# A Tryptophan-Centred Surface: Nanobody Recognition of Peptide-methionine (R)-S-oxide Reductase

An exposed tryptophan, set in a loop beside a cysteine and two glycines, is the most distinctive feature of this site on peptide-methionine (R)-S-oxide reductase, an enzyme that repairs oxidized methionine. The binder was a nanobody, altered by one or two substitutions at a time, each made in the best design so far, here called the parent sequence. Structures and outcomes alike were computed, not measured: whether a substitution strengthened, weakened or left binding unchanged was a matter of prediction.

Target: MTSKLPNEEWKKRLPPDVFQITREKGTEKPFTGKYDKHFENGQYRCVCCDALLFNSEDKFDSGCGWPAFSRVGESDTNVDLHPDTSLGMNRVEVTCKSCAAHLGHVFEDGPSPTNLRYCINSAALNFQPKNSSA

Starting nanobody: EVQLQASGGGLVQAGGSLRLSCAASGSPFEIKTMAWYRQSPGKERELVAKSTKGGTKYADSVKGRFTISNDAAKNTVDLQMNSLKPEDTAVYYCNAFVVLEVGGDYIPFTVWGQGTQVTVSS

The two are predicted to dock like this:
Amino acid sequence: MTSKLPNEEWKKRLPPDVFQITREKGTEKPFTGKYDKHFENGQYRCVCCDALLFNSEDKFDSGCGWPAFSRVGESDTNVDLHPDTSLGMNRVEVTCKSCAAHLGHVFEDGPSPTNLRYCINSAALNFQPKNSSA
Amino acid sequence: EVQLQASGGGLVQAGGSLRLSCAASGSPFEIKTMAWYRQSPGKERELVAKSTKGGTKYADSVKGRFTISNDAAKNTVDLQMNSLKPEDTAVYYCNAFVVLEVGGDYIPFTVWGQGTQVTVSS
């Protein structure tokens, strides 16, 4: 319904590990997420607000321990990018535009033609199969 | 904290060979991938070769001519470039994807080395 909820409401609605990642900017342990090696056809949606974020067509096997996408889904406006200079590193944080959930970071070491790798926590995503009647 | 040093570029005639080397240094961390990219003037940077624990991957344009190899004892990744062509002329960059563990959290990030020029004359 509304995606602009206070964190105390998200804490009630989300499992603790999902809350820590999406609302407290955590990062899941590499190679443990259920979508790391997941390549079925479908859509990856925000776990918090169900906005479309990524399509399976753009997912690739990075070997890096997290789900990786070469571009944002069919709408380039579903994420926000934020400079992140924490820990003395220059990274770019990726958040859900609709509800500000932390998703992960984007790097410039991805495949052609975009050269981008959206490195995204599985815990921030729900997968919807292409042929699902849900 | 993690630094990459690339070396081995230069001028070579078509049909010749070069070996690029990339050395990683820094404090305890886990390197997940090491890779070579290249960029020609007016073009976007492209992956040339990547080495992960799952194996190696090459751009179609270099398969059979280039070989990526790792030396875990020296923390280096090398790119052996054989049968060089003028279209291989570019600035070559090494890259690593690294994960730090700090206070029970995981911090993924990338490191880029400085470019090394490879020029292949016809």
């Amino acid at each position: 319904m509304t995606s602009k909820l206070p964190n105390e409401e998200w804490k009630k609605r989300l499992p603790p590990d999902v809350f820590q990642i999406t609302r407290e900017k955590g990062t899941e342990k590499p190679f443990t997420g259920k979508y790391d090696k997941h390549f079925e056809n479908g859509q990856y949606r925000c776990v918090c607000c169900d906005a479309l974020l990524f399509n399976s067509e753009d997912k690739f096997d990075s070997g890096c321990g997290w789900p990786a996408f070469s571009r944002v889904g069919e709408s380039d406006t579903n994420v926000d990018l934020h400079p992140d200079t924490s820990l003395g590193m220059n990274r770019v944080e990726v958040t859900c535009k609709s509800c500000a959930a932390h998703l992960g970071h984007v790097f410039e070491d991805g495949p052609s033609p975009t050269n981008l790798r959206y490195c995204i926590n599985s815990a921030a995503l729900n997968f919807q199969p292409k042929n699902s009647s849900a | 904290e993690v630094q990459l040093q690339a070396s081995g570029g230069g001028l070579v005639q078509a049909g010749g060979s070069l070996r690029l080397s990339c050395a990683a240094s820094g404090s305890p961390f886990e390197i997940k991938t090491m890779a070579w990219y290249r960029q020609s003037p007016g073009k976007e940077r492209e992956l040339v070769a990547k080495s992960t624990k799952g194996g190696t991957k090459y751009a179609d344009s270099v398969k059979g001519r280039f070989t990526i190899s790792n030396d875990a004892a020296k923390n280096t990744v090398d790119l052996q470039m054989n049968s060089l062509k003028p279209e291989d002329t570019a600035v070559y960059y090494c890259n690593a994807f690294v994960v730090l563990e700090v206070g029970g959290d995981y911090i993924p990030f990338t490191v880029w080395g400085q470019g090394t020029q490879v020029t292949v004359s016809s």

Residues are numbered sequentially along each chain, not by an antibody scheme. The tryptophan is target W66. Around it lay target F31, C64 and F107, with the charged residues D109 and R117 close by. In the starting model, the nanobody covered this surface mainly with its CDR3 loop.

## The T27–P30 Loop and the M89 Edge

The first design carried Y106M + F109I, and it was annotated as strongly affinity-lowering by prediction. In the parent sequence, CDR3 residue Y106 lay against target T27, K29 and P30, and its backbone hydrogen-bonded to T27. Nearby, F109 covered target M89 and R91. The altered complex was not modelled clearly enough to read its new contacts. Both substitutions removed an aromatic ring, a plausible reason for the loss, but the pair cannot show which mattered more. The parent sequence was kept.

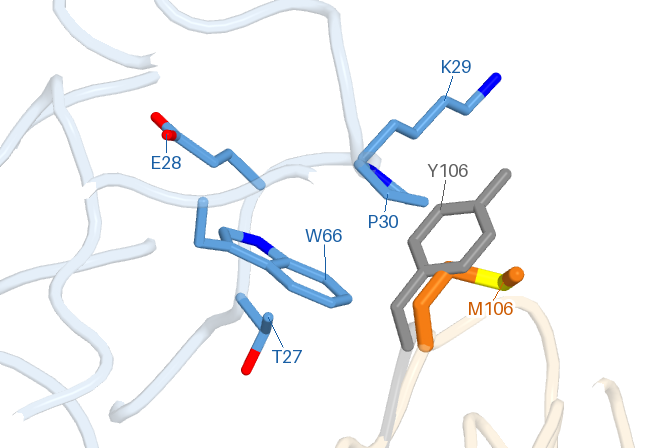
Y106M in close-up, with the old side chain gray, the new one orange and target residues T27, E28, K29, P30 and W66 blue. Each close-up shows one of several predicted models, with close polar atoms joined by dashes; the text follows the consensus of the predictions, so the two can differ.

T52S + L100I came next, and the prediction was that the binder would hold the target about as well as before. Binder T52, in CDR2, made only slight contact with target S62, and L100, in CDR3, only slight contact with M89. Serine and isoleucine did the same. Both replacements resemble the originals, so a small effect is unsurprising. Neither was carried forward.

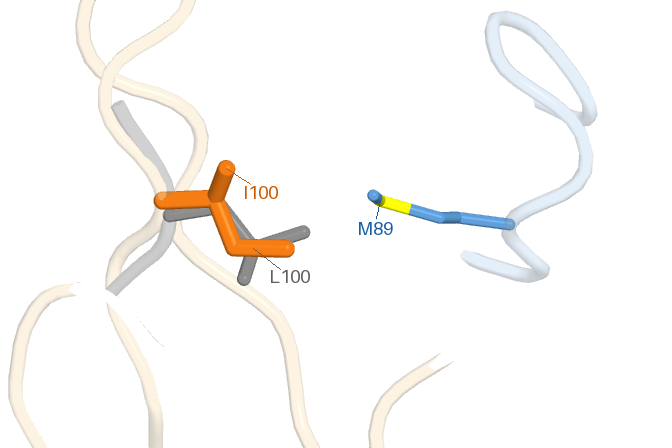
L100I in close-up beside target residue M89.

## The Floor Around W66 and F107

Where F97L was made, alone, the binder's predicted affinity slipped plainly. F97, in CDR3, had rested on target C64, W66, F107 and R117; the leucine's own contacts could not be read with confidence. Leucine gives up the aromatic ring and offers no polar group in exchange, which may be why it served poorly on a surface that is part aromatic, part charged. F97 stayed.

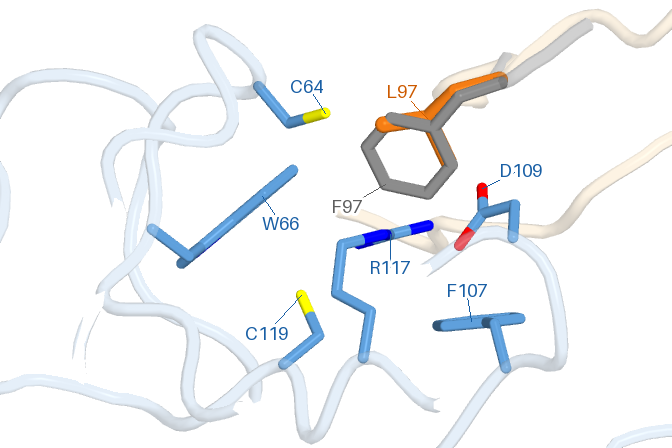
F97L in close-up among target residues C64, W66, F107, D109, R117 and C119.

N95R + L100P was annotated as affinity-lowering, with a large predicted loss. Binder N95 had brushed target D109, and L100 had brushed M89; the new contacts could not be resolved. Proline restricts the backbone and may have disturbed CDR3, but the arginine arrived with it, so neither can be singled out. The parent sequence was again retained.

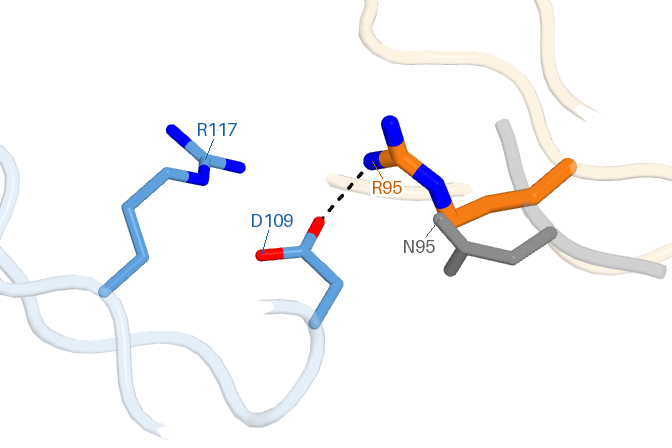
N95R in close-up near target residues D109 and R117.

## From T27 to the K37–D61 Flank

The next design combined K53R + D105N, and these were predicted to make it bind the target better. Binder residue 53, in CDR2, had no steady contact before or after. In CDR3, the D105 side chain had hydrogen-bonded to the backbone of target T27, whereas N105 touched T27 only lightly. Framework residue Y37 also lost its hydrogen bond to the backbone of target D109. These contacts do not explain the gain, and the pair leaves its source open. R53 and N105 both entered the parent sequence.

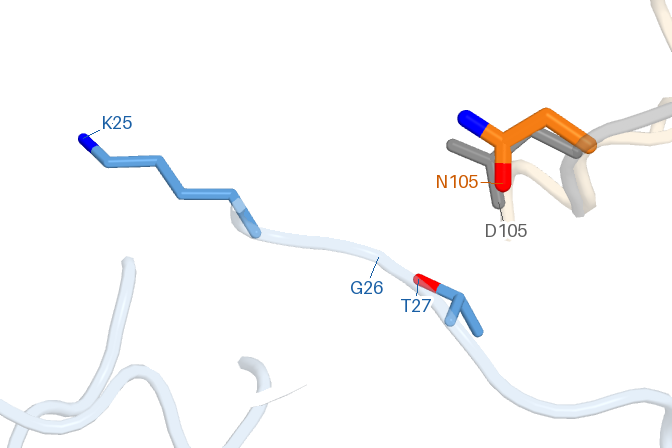
D105N in close-up near target residues K25, G26 and T27.

Where Y106G was made, the modelled affinity fell a long way. This substitution stood alone, so the loss can be assigned to position 106. The tyrosine's contacts with target T27, K29 and P30 were at stake, and although the new pose was too uncertain to describe, glycine has no side chain with which to replace them. Y106 was restored.

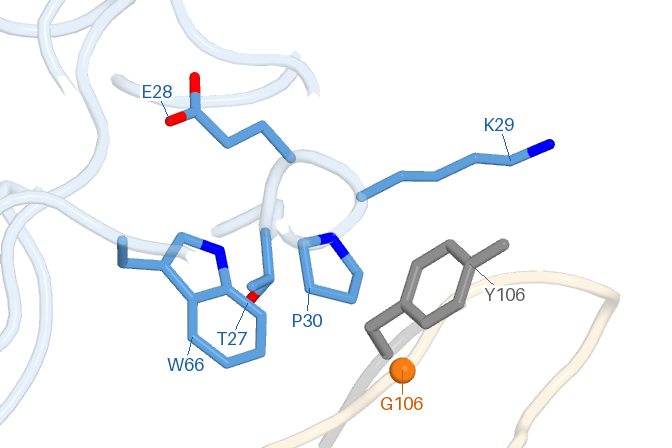
Y106G in close-up with target residues T27, E28, K29, P30 and W66.

G54D + T110S was annotated as affinity-enhancing, again by prediction. In CDR2, G54 had made no steady contact; D54 formed a salt bridge with target K37, though it also sat near the like-charged D61. In CDR3, S110 kept the threonine's contact with target F107 and added a hydrogen bond to D109. Elsewhere, binder T33 now met C64, while the side chains of Y37 and K50 hydrogen-bonded to the backbones of D109 and S62. The pairing of opposite charges at K37 probably helped, but the serine's share is unknown. Both substitutions were carried forward.

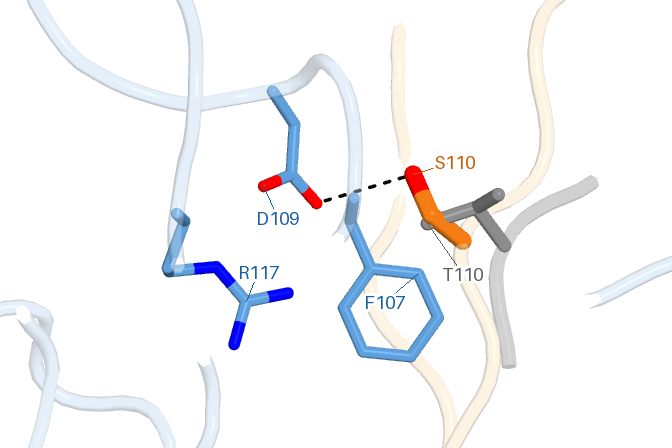
T110S in close-up with target residues F107, D109 and R117.

## The Polar Border at D109 and R117

T52N + F97L was predicted to make the binder hold the target far worse. T52 had by now settled against target G63, but N52 made only slight contact there and with S62. L97 touched C64, D109 and R117 while giving up W66 and F107. Binder K32 gained contact with C64, and T33 exchanged its C64 contact for a side-chain hydrogen bond to the S62 backbone. K50 lost its bond to that backbone, and the Y106 backbone lost its bond to T27. The lost contact with aromatic residues may have contributed, though N52 could have too. The parent sequence stood.

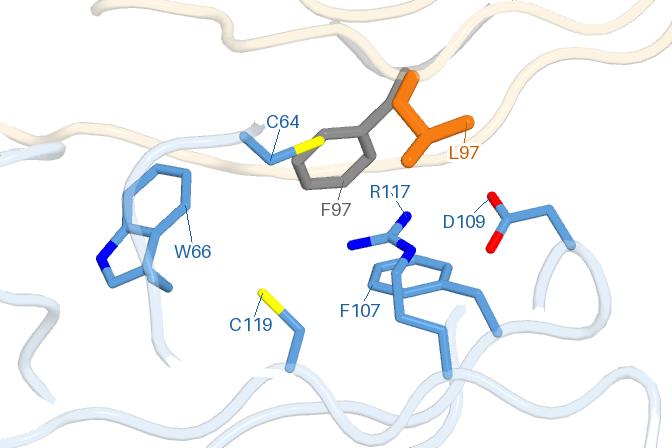
F97L in close-up, now alongside T52N, with target residues C64, W66, F107, D109, R117 and C119.

Where N95A + N105H were made, predicted affinity dropped steeply. N95 had lightly touched target D109; A95 had no steady contact. Residue 105 had none before or after. Binder T33 also lost C64, and S110 lost its hydrogen bond to D109. Alanine cannot offer the polar group that asparagine had near D109, a possible cause, but the histidine cannot be excluded. Both asparagines remained.

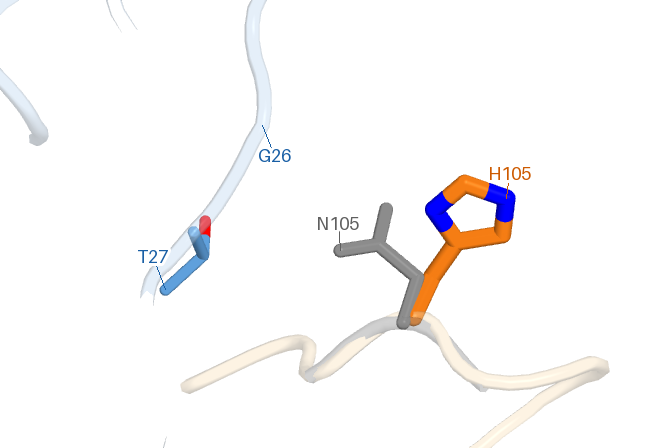
N105H in close-up near target residues G26 and T27.

F97Q + L100Y was annotated as affinity-enhancing in the predictions. Q97 gave up target C64, W66 and F107 but met D109 and R117, while Y100 made firm contact with M89, which L100 had only brushed. Binder K32 now reached C64, Y106 reached W66, and T33 moved from C64 to G63. Glutamine's polar amide may suit the charged pair better than leucine could, although tyrosine's larger surface may account for some or all of the gain. Q97 and Y100 joined the parent sequence.

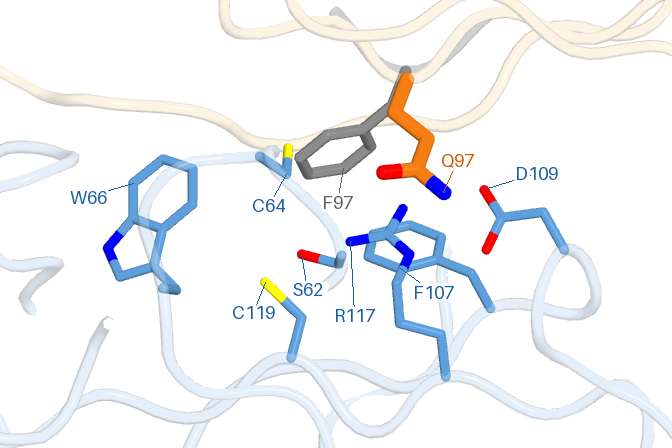
F97Q in close-up with target residues S62, C64, W66, F107, D109, R117 and C119.

## The F31 and C64 Side

With R53F alone, the binder was expected to bind the target about as well as its parent. R53 had lain against target F31, whereas F53 only grazed G63. Binder T33 lost G63, and the side chains of R45 and K50 lost their hydrogen bonds to the backbones of E108 and S62. Why these losses carried no predicted cost is not evident from the contacts. R53 was kept.

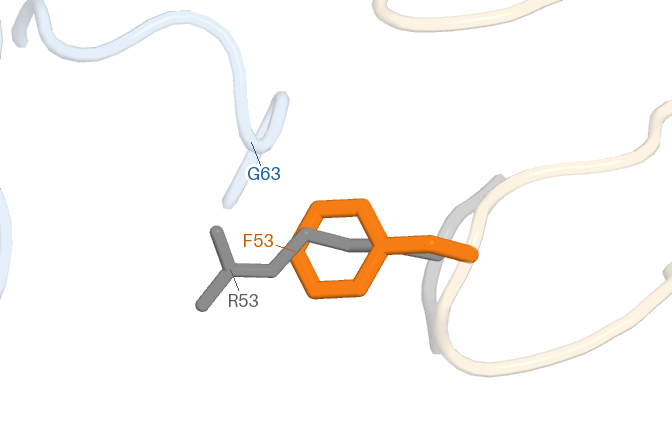
R53F in close-up near target residue G63, with the old binder laid onto the new pose.

Where K32L was made, also alone, predicted affinity climbed. K32, in CDR1, had touched only target C64; L32 covered F31, C64 and W66. Binder Y106 lost W66 and P108 lost F107, yet the balance was favorable. An uncharged, greasy side chain probably suits this largely nonpolar patch better than a lysine does. L32 was carried forward.

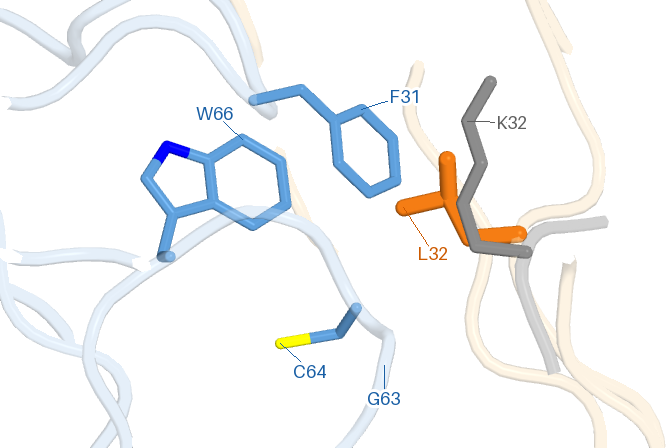
K32L in close-up with target residues F31, G63, C64 and W66.

L32F + Y106N was annotated as severely affinity-lowering, by prediction. F32 kept target F31 and C64 but lost W66. N106 retained only P30, losing T27, E28 and K29 along with the backbone hydrogen bond to T27. The N105 side chain lost its own bond to the T27 backbone. Asparagine is smaller than tyrosine and lacks its ring, which may explain the thinner contact, but the effect of F32 was not isolated. Neither substitution was adopted.

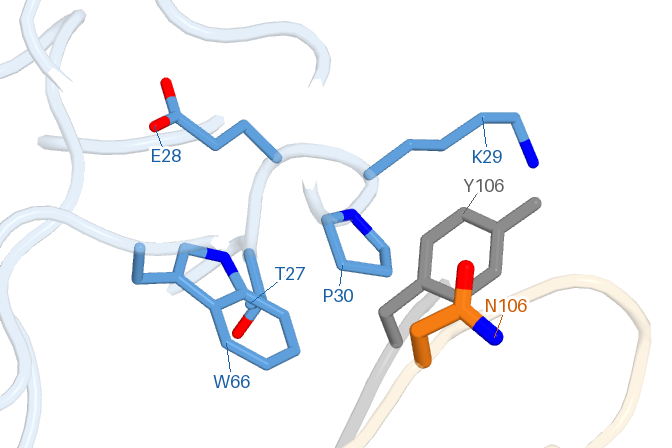
Y106N in close-up with target residues T27, E28, K29, P30 and W66.

## The C119 Side

P108R + S110T was predicted to make the binder hold the target worse. R108 kept the proline's contacts with target T27, W66 and C119 and its backbone hydrogen bond to R91, and its side chain added a bond to the C119 backbone. T110 kept F107 and D109 and added a hydrogen bond to R117. The K57 side chain gained a bond to the D61 backbone, while R45 lost its bond to the E108 backbone and Q97 lost contact with D109. Losing proline's rigidity may have outweighed the additions, though the pair leaves this unsettled. P108 and S110 stayed.

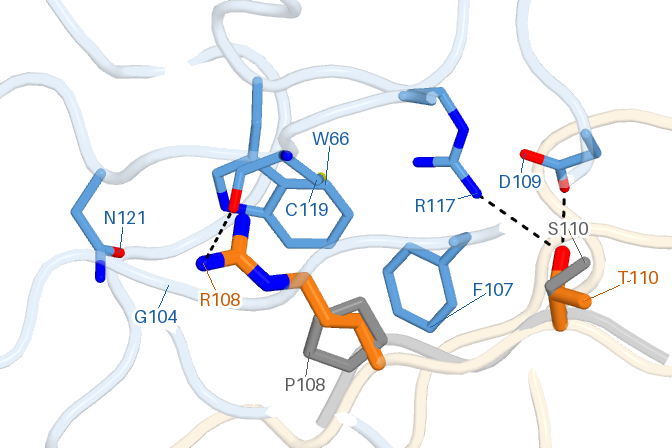
P108R + S110T in close-up with target residues W66, G104, F107, D109, R117, C119 and N121.

Where P108W was made, alone, the predicted affinity slipped. W108 kept every contact of the proline and reached further, to target G104, H105, F107 and I120, with a hydrogen bond to H105. K57 again bonded to the D61 backbone. More contact did not bring a better prediction; as with arginine, the loss of a rigid proline is a possible reason. The parent sequence was unchanged.

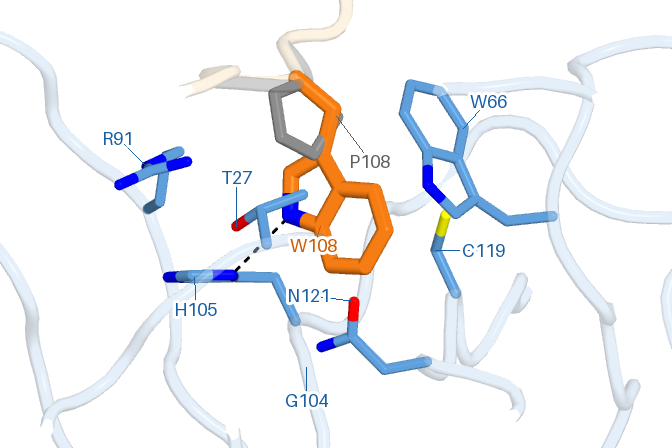
P108W in close-up with target residues T27, W66, R91, G104, H105, C119 and N121.

## The Assembled Interface

The best design overall was the one completed by K32L. It differed from the starting nanobody by K32L, K53R, G54D, F97Q, L100Y, D105N and T110S, and was predicted to bind far better.

Best design: EVQLQASGGGLVQAGGSLRLSCAASGSPFEILTMAWYRQSPGKERELVAKSTRDGTKYADSVKGRFTISNDAAKNTVDLQMNSLKPEDTAVYYCNAQVVYEVGGNYIPFSVWGQGTQVTVSS

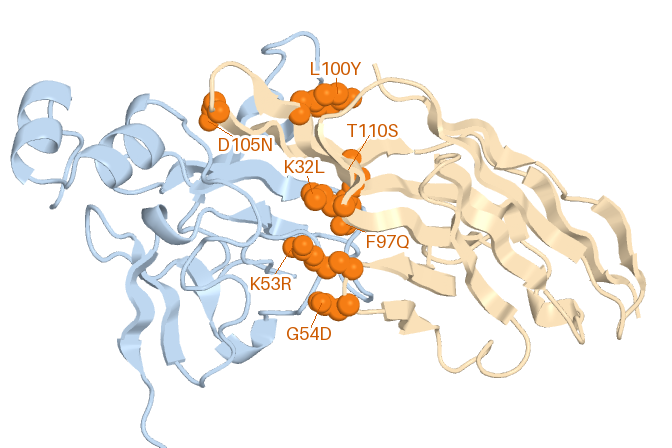
The whole final complex, with the target pale blue, the binder pale orange and the side chains that differ from the start shown as orange spheres.

## What This Surface Asks of a Binder

The predictions favor a tyrosine at binder position 106, against the T27–P30 loop. Glycine alone was far worse there, as were methionine and asparagine in pairs. They also favor a compact nonpolar residue at 32, where leucine outdid lysine over F31, C64 and W66; phenylalanine there was never tested alone. Proline is favored at 108, since tryptophan alone, and arginine in a pair, did worse despite added contacts.

Other preferences are less certain because substitutions came together. Position 97 appears to want a polar side chain facing D109 and R117, or else an aromatic one, but not leucine. An acid at 54 to meet K37, a tyrosine at 100 against M89 and a serine at 110 near F107 and D109 all belonged to favorable pairs. Asparagine is the prudent choice at 95 and 105, and F109 is best left in place. Position 53 tolerated either arginine or phenylalanine.

What to avoid, on these predictions, is stripping the ring from 106, putting proline at 100, or counting contacts as though each one must add affinity.